Client: The target is a glycosyltransferase subfamily 4-like N-terminal domain-containing protein, or perhaps one domain of it: MRRLTVVLLLPARHSGGVERSTLEIAAALVAAGHRALVVSAGGRLVQPLLDSGAEHLTLDIGRKSLLTLRHLPTLRRLFAEVGADIVHARSRLPAWLGLYAIRAMPAAQRPHWVTTVHGLNSPSRYSAVMTSGERVICVSNSVRDYVRRHYPTVPEATLQVIPRGVDVAQWKARCCCCRGGAPA

The starting design is a 72-residue minibinder: MEDILEEFKNRVKEEIKKAKSAKDLIDFIIEAGDESLKKIEKKGGSEEAKDALFEIVFVLFAKIEGIVELYN

This is the structural model for those sequences.
Amino acid sequence: MRRLTVVLLLPARHSGGVERSTLEIAAALVAAGHRALVVSAGGRLVQPLLDSGAEHLTLDIGRKSLLTLRHLPTLRRLFAEVGADIVHARSRLPAWLGLYAIRAMPAAQRPHWVTTVHGLNSPSRYSAVMTSGERVICVSNSVRDYVRRHYPTVPEATLQVIPRGVDVAQWKARCCCCRGGAPA
Amino acid sequence: MEDILEEFKNRVKEEIKKAKSAKDLIDFIIEAGDESLKKIEKKGGSEEAKDALFEIVFVLFAKIEGIVELYN
């Protein structure tokens, strides 16, 4: 079975729904035989990640500062070095960094780009990054309807509703994270 | 807060005229942006005001996208 490398980009938070769902996704990826690497500022999530067999890189990509943009070359190098197949962002500033790091890579090396929309941020070009994934995971029907209303150019086929806390195998199958194909 | 955002935009417009490399322009945008963010924070600026600054920066980065490849 071919092993995938999935990089998960997280803001610097000690706890919360985004952190918990990321731990669940990472553990499920490892249990399915894949490599899961979480990039965050660290904190209480690190030890549970390591205990599950996932990996962690400490990089403060969620700090709301313009100096955070200096992590961009580091992310680009990381994605290339680990051979990232999928990069998944779950909040706005890490998503901007991930998107631009991928765009700076040679096309043949670019991982697939996935985003998850958790909340109903005020519509803006800044927030629109959360709709930029090749697959855009919406945590509820309400979130999907919000995305459709405020970002009408986003193709319907890219939007997928996967409620927070749902089976990660379902998440993987619906996101089509395997190369070049629909899930089997 | 509009004054801070407009000052930042004007500084970038002037730097575009003098910048000798994409790297220097990117570095300037990051540093000048950080100064503007600090001004917003000192005046008790809202998350909306900070988001607006980040939006300006990312719009600027999109315009110099080919230059981002040189930042490697």

What does the site look like?

Consultant: The target offers a mostly helical hydrophobic patch, including L66, L67, L69, L93, W96, Y100 and Y126, bordered by positively charged K64, R70, R76, R92 and R125. The binder meets it mainly with helices 2 and 3, setting I30, F54, F58 and F61 against the patch while E31, E47 and D51 form salt bridges. All structures and effects on binding here are a prediction model's guesses, presumably reasonable but never measured.

Client: The first round is E65K, in a binder loop. How does it fare?

Consultant: It is predicted to bind better and becomes the parent, the design that further substitutions build on. Neither side chain touches the target steadily, so contacts do not explain the gain.

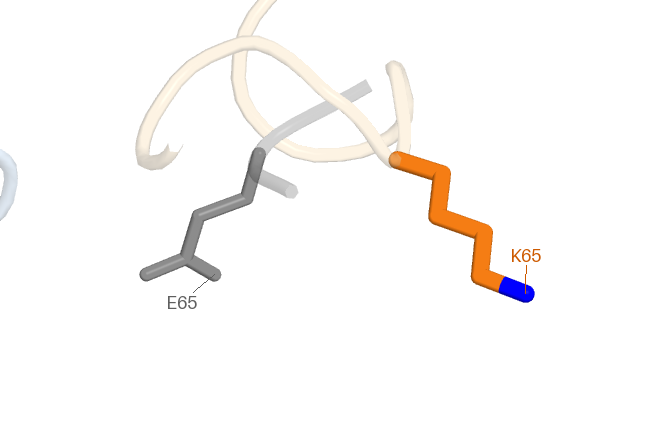
E65K has no target residue near enough to draw; close-ups show old side chains in gray, new ones in orange and target residues in blue. Here and below, any dashes link polar atoms that lie close in one sampled model; a bond that most other predictions lack is treated as absent in the text.

Client: What about F58L, in helix 3?

Consultant: It ranks about level, so the parent stays. Leucine gives up the target's L69 and L93 but keeps W96 and Y100, including the backbone hydrogen bond, and picks up Y126. A smaller hydrophobic group seems adequate here.

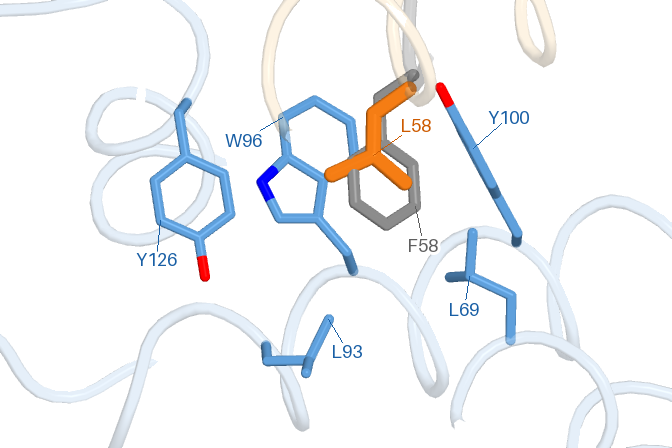
F58L is shown with target L69, L93, W96, Y100 and Y126.

Client: And I30V, in helix 2?

Consultant: Predicted affinity falls, and isoleucine is kept. Valine still meets the target's L67, L69 and R70 but no longer reaches L66, which also loses the binder's L37. Isoleucine's extra carbon probably helps fill this leucine cluster.

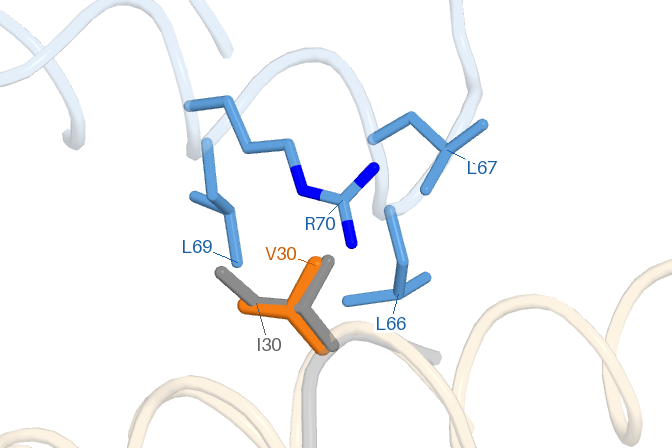
I30V is shown with target L66, L67, L69 and R70.

Client: How does I30Y + E31F + Y71N do, across helices 2 and 4?

Consultant: The calculation strongly disfavors it. Y30 abandons the target's leucines and touches only R70, while F31 cannot form the old salt bridge to that arginine. N71 loses the tyrosine's contacts with target L72, P73, R76 and A104. Any of these losses could contribute.

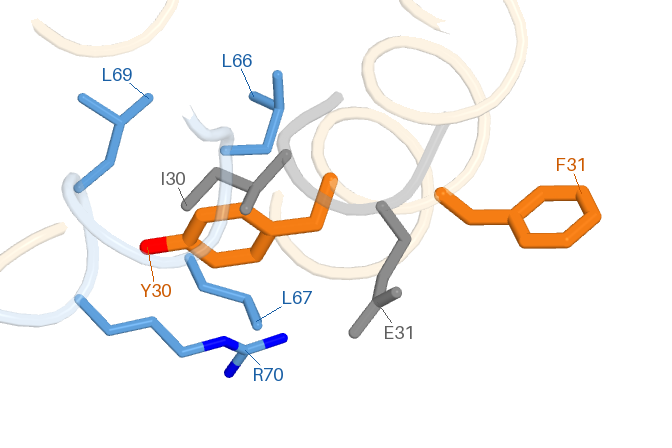
I30Y + E31F appears beside target L66, L67, L69 and R70.

Client: What does L53M do in helix 3?

Consultant: Predicted affinity hardly moves, and leucine stays. Methionine rests against the target's L66, which leucine only grazed, so a closer contact need not bring a benefit.

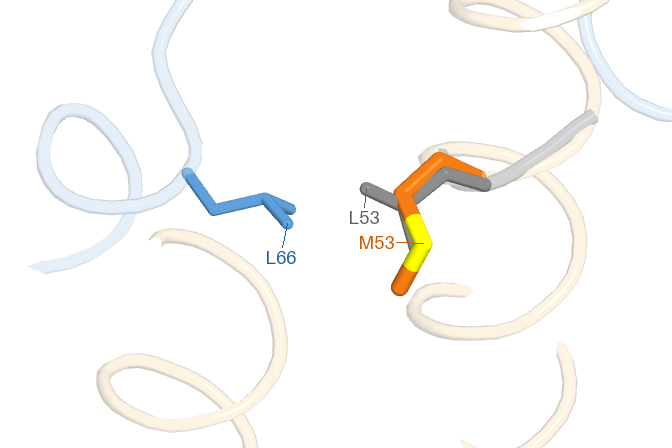
L53M is shown with target L66.

Client: And V59A + V68N + Y71F, in helices 3 and 4?

Consultant: It scores alongside the parent and is not adopted. Position 59 skims the target's R125 either way, and N68 adds target R103 to its contact with A104. F71, lacking the hydroxyl, loses the hydrogen bond to target R76 and trades P73 and A104 for Y100. The binder's E55 gains hydrogen bonds to the target backbone, so gains and losses may cancel.

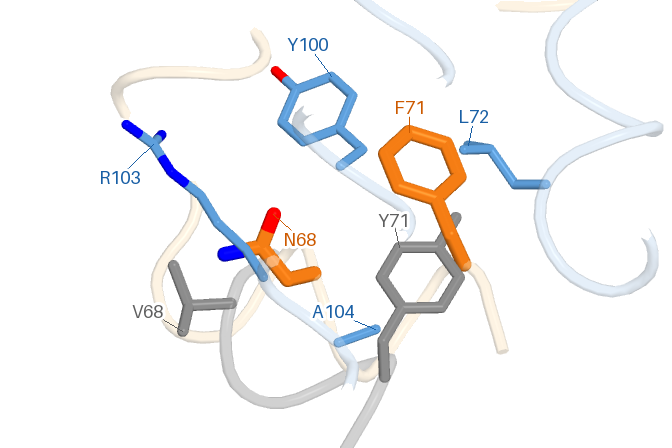
V68N + Y71F appears with target L72, Y100, R103 and A104.

Client: What happens with E31A + D51L + V68I, spread over three helices?

Consultant: It ranks far worse. A31 loses the salt bridge to the target's R70, and L51 loses those to K64 and R92, though it still touches Y126. I68 meets target A104 as valine did. Removing acids from a positively charged rim is the likely cause, although neither removal is tested alone.

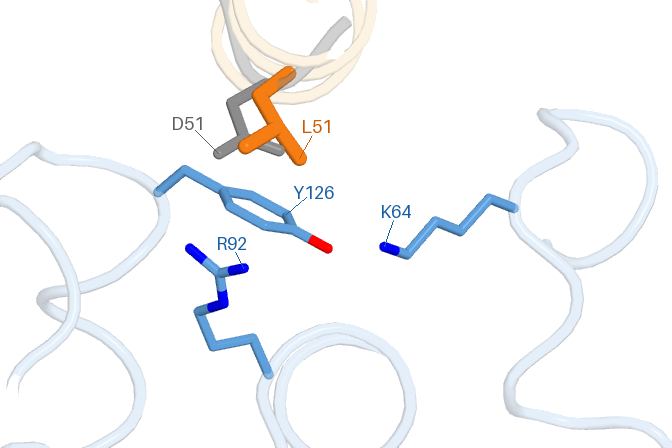
D51L is shown with target K64, R92 and Y126.

Client: How about D34A + F61L + N72F, which includes the binder's last residue?

Consultant: Predicted affinity falls sharply. A34 loses the hydrogen bond to target S65 and the contact with L67, and L61 lets go of target L69. F72 exchanges a hydrogen bond to target R76 for packing against L72, P73, R76 and A104. That added surface apparently cannot make up for the losses.

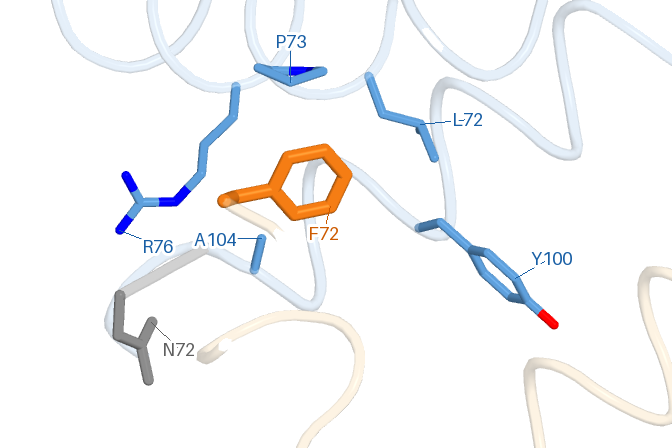
N72F appears among target L72, P73, R76, Y100 and A104.

Client: What of G33F + L37T + E41P, all in helix 2?

Consultant: This round scores far below the parent. Previously G33 lay close to the target's L66, L37 touched S65 and L66, and E41 had no steady partner. The variant cannot be placed reliably, so its contacts are unknown. Proline may break the helix, or phenylalanine may crowd the space that glycine left.

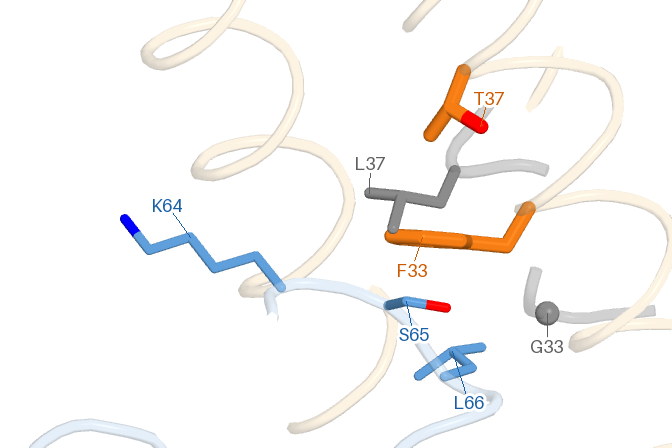
G33F + L37T is shown with target K64, S65 and L66.

Client: And F61L by itself, in helix 3?

Consultant: It is predicted to bind worse. Leucine keeps the target's Y100 but loses L69, suggesting that the ring is useful for spanning them. This substitution may therefore explain part of the larger drop seen with D34A + F61L + N72F.

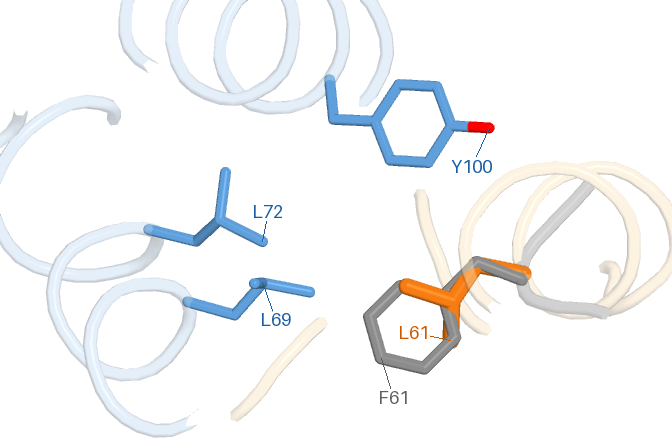
F61L appears with target L69, L72 and Y100.

Client: How does G33S + F58L + F61W compare?

Consultant: It ranks far worse than the parent. S33, like glycine, only brushes target L66. L58 trades target L93 and Y100 packing for Y126, while W61 keeps L69 and Y100 and adds L72. The binder's F54, however, slips off target S65 and L93. Since F58L alone is neutral, I suspect the other substitutions or the combination, perhaps through tryptophan's bulk shifting helix 3.

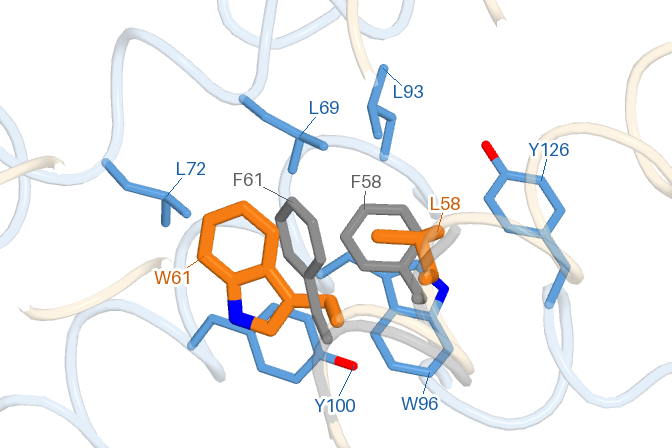
F58L + F61W is shown with target L69, L72, L93, W96, Y100 and Y126.

Client: And D27S + F58L + F61Q?

Consultant: That is disfavored by the calculation. Position 27 stays at the fringe of the target's R70, and L58 retains most of phenylalanine's partners. Q61 loses target Y100 and merely grazes L69 and L72. A polar amide probably covers this hydrophobic surface poorly.

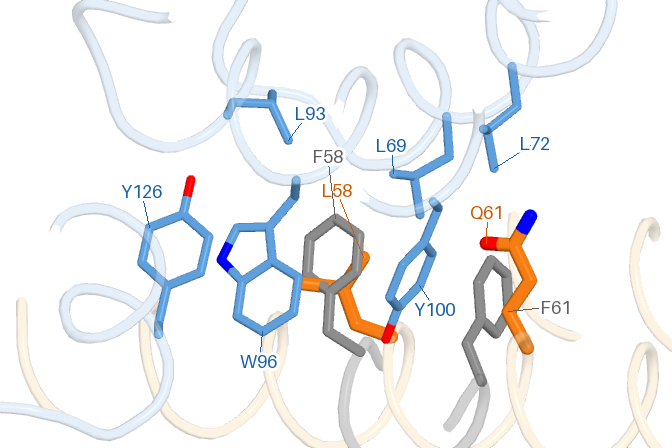
F58L + F61Q appears with target L69, L72, L93, W96, Y100 and Y126.

Client: What comes of D34E + E55S + E69I, in helices 2, 3 and 4?

Consultant: Predicted affinity rises, and this becomes the parent, still carrying E65K. One carbon longer than aspartate, E34 keeps the hydrogen bond to target S65 and the contact with L67, and also hydrogen-bonds to the backbone of L66. S55 replaces a salt bridge to target R125 with a hydrogen bond to the Y126 backbone. Binder position 69 has no steady contact before or after. The backbone bonds may seat the binder more precisely, but no substitution can be credited alone.

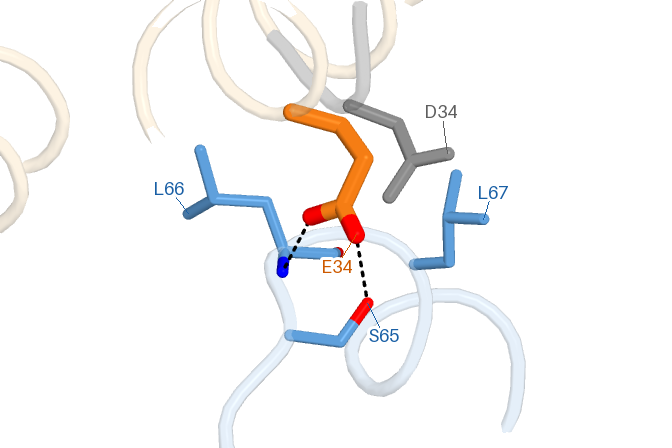
D34E is shown with target S65, L66 and L67.

Client: What does E34R do at that same position?

Consultant: It scores below the new parent, so glutamate stays. Arginine lies against the target's L66 and L67 but loses the hydrogen bonds, and the salt bridge from binder E31 to target R70 disappears too. This spot seems to want a hydrogen bond acceptor, whereas arginine is a donor and brings positive charge to an already basic surface.

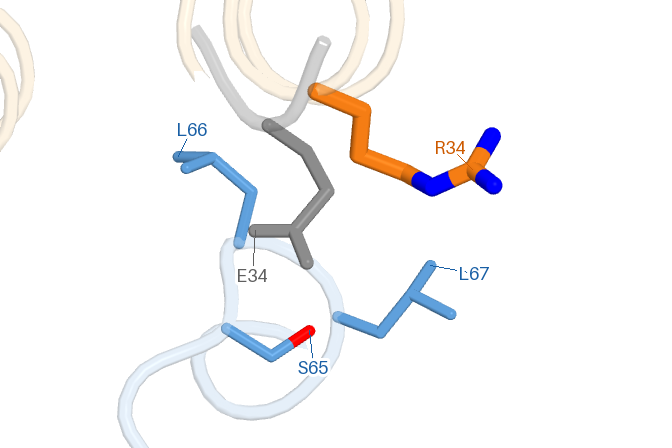
E34R appears beside target S65, L66 and L67.

Client: How about A22K + D27N + L70A, in helices 2 and 4?

Consultant: The ranking is essentially unchanged, and the parent stands. Binder positions 22 and 70 have no steady target contact in either form, and N27 only comes within brushing distance of target R70. They appear too peripheral to matter much.

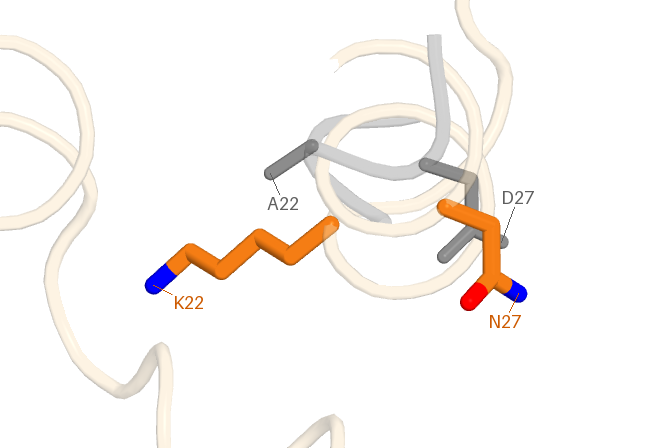
A22K + D27N is shown, with no target residue close enough to draw.

Client: And E34S + F58W + V59Q?

Consultant: It is predicted to bind much worse. The short S34 loses glutamate's hydrogen bonds to target S65 and L66. W58 keeps phenylalanine's partners and adds target L97, and Q59 touches R125 as valine did, but the binder's V68 leaves target Y100 and R103. The lost bonds, or a larger ring displacing helix 4, could be responsible.

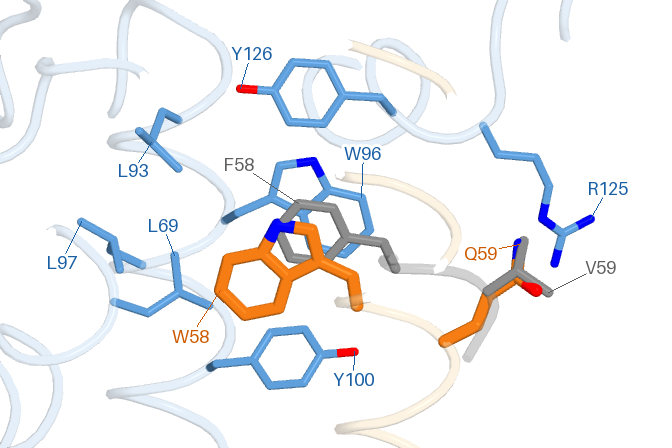
F58W + V59Q appears with target L69, L93, W96, L97, Y100, R125 and Y126.

Client: What about D51Q + F54L + S55Q, along helix 3?

Consultant: Predicted affinity falls steeply. Neutral Q51 loses the salt bridge to the target's R92. L54 keeps target L66 and Y126 but gives up S65 and L93, and Q55 lacks serine's hydrogen bond to the Y126 backbone. Charge pairing, packing and hydrogen bonding change together, so their shares cannot be separated.

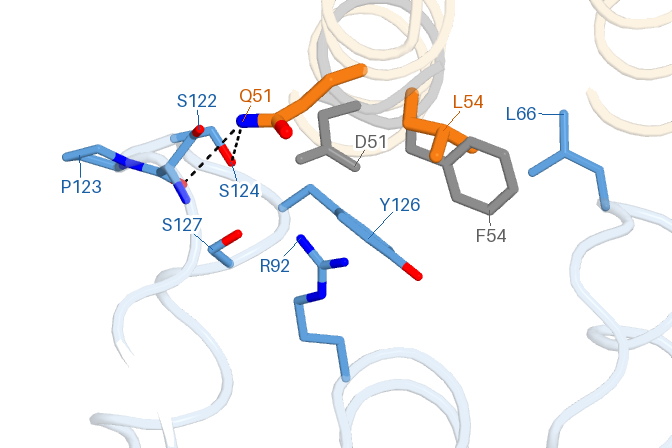
D51Q + F54L is shown with target residues including L66, R92, S124 and Y126.

Client: Which design comes out best overall?

Consultant: The one carrying D34E + E55S + E65K + E69I ranks far better than the start and has a confidently predicted interface: MEDILEEFKNRVKEEIKKAKSAKDLIDFIIEAGEESLKKIEKKGGSEEAKDALFSIVFVLFAKIKGIVILYN

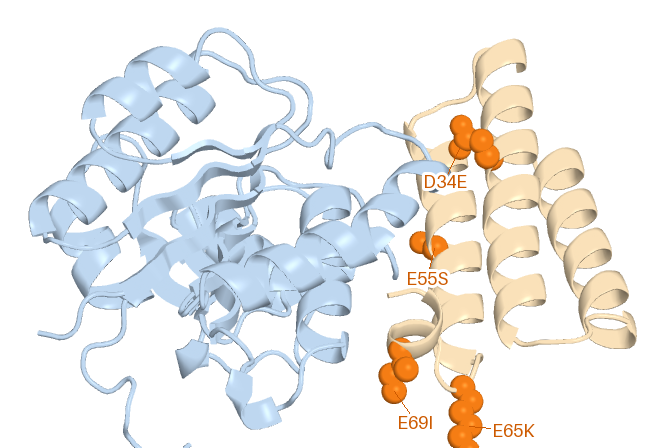
The final complex shows the target in pale blue and the binder in pale orange, with side chains changed from the start as orange spheres.

Client: So what does this target want from a binder?

Consultant: The predictions favor a fitted hydrophobic center on the binder: isoleucine at 30 against the target's leucines, and phenylalanine at 54, 58 and 61. Single substitutions support I30 and F61, while position 58 also accepts leucine.

Around that center they favor acids, with binder E31, E47 and D51 facing target R70, K64 and R92, although E47 is never varied. They also favor glutamate at 34, reaching target S65 and the L66 backbone, in combination with a small serine at 55 by the Y126 backbone. At binder position 71, either tyrosine or phenylalanine appears acceptable.

The calculations argue against shrinking 30 or 61 and against arginine at 34. With less certainty, because those substitutions come in groups, they also disfavor removing the rim acids, putting bulkier rings in the center and placing proline in helix 2.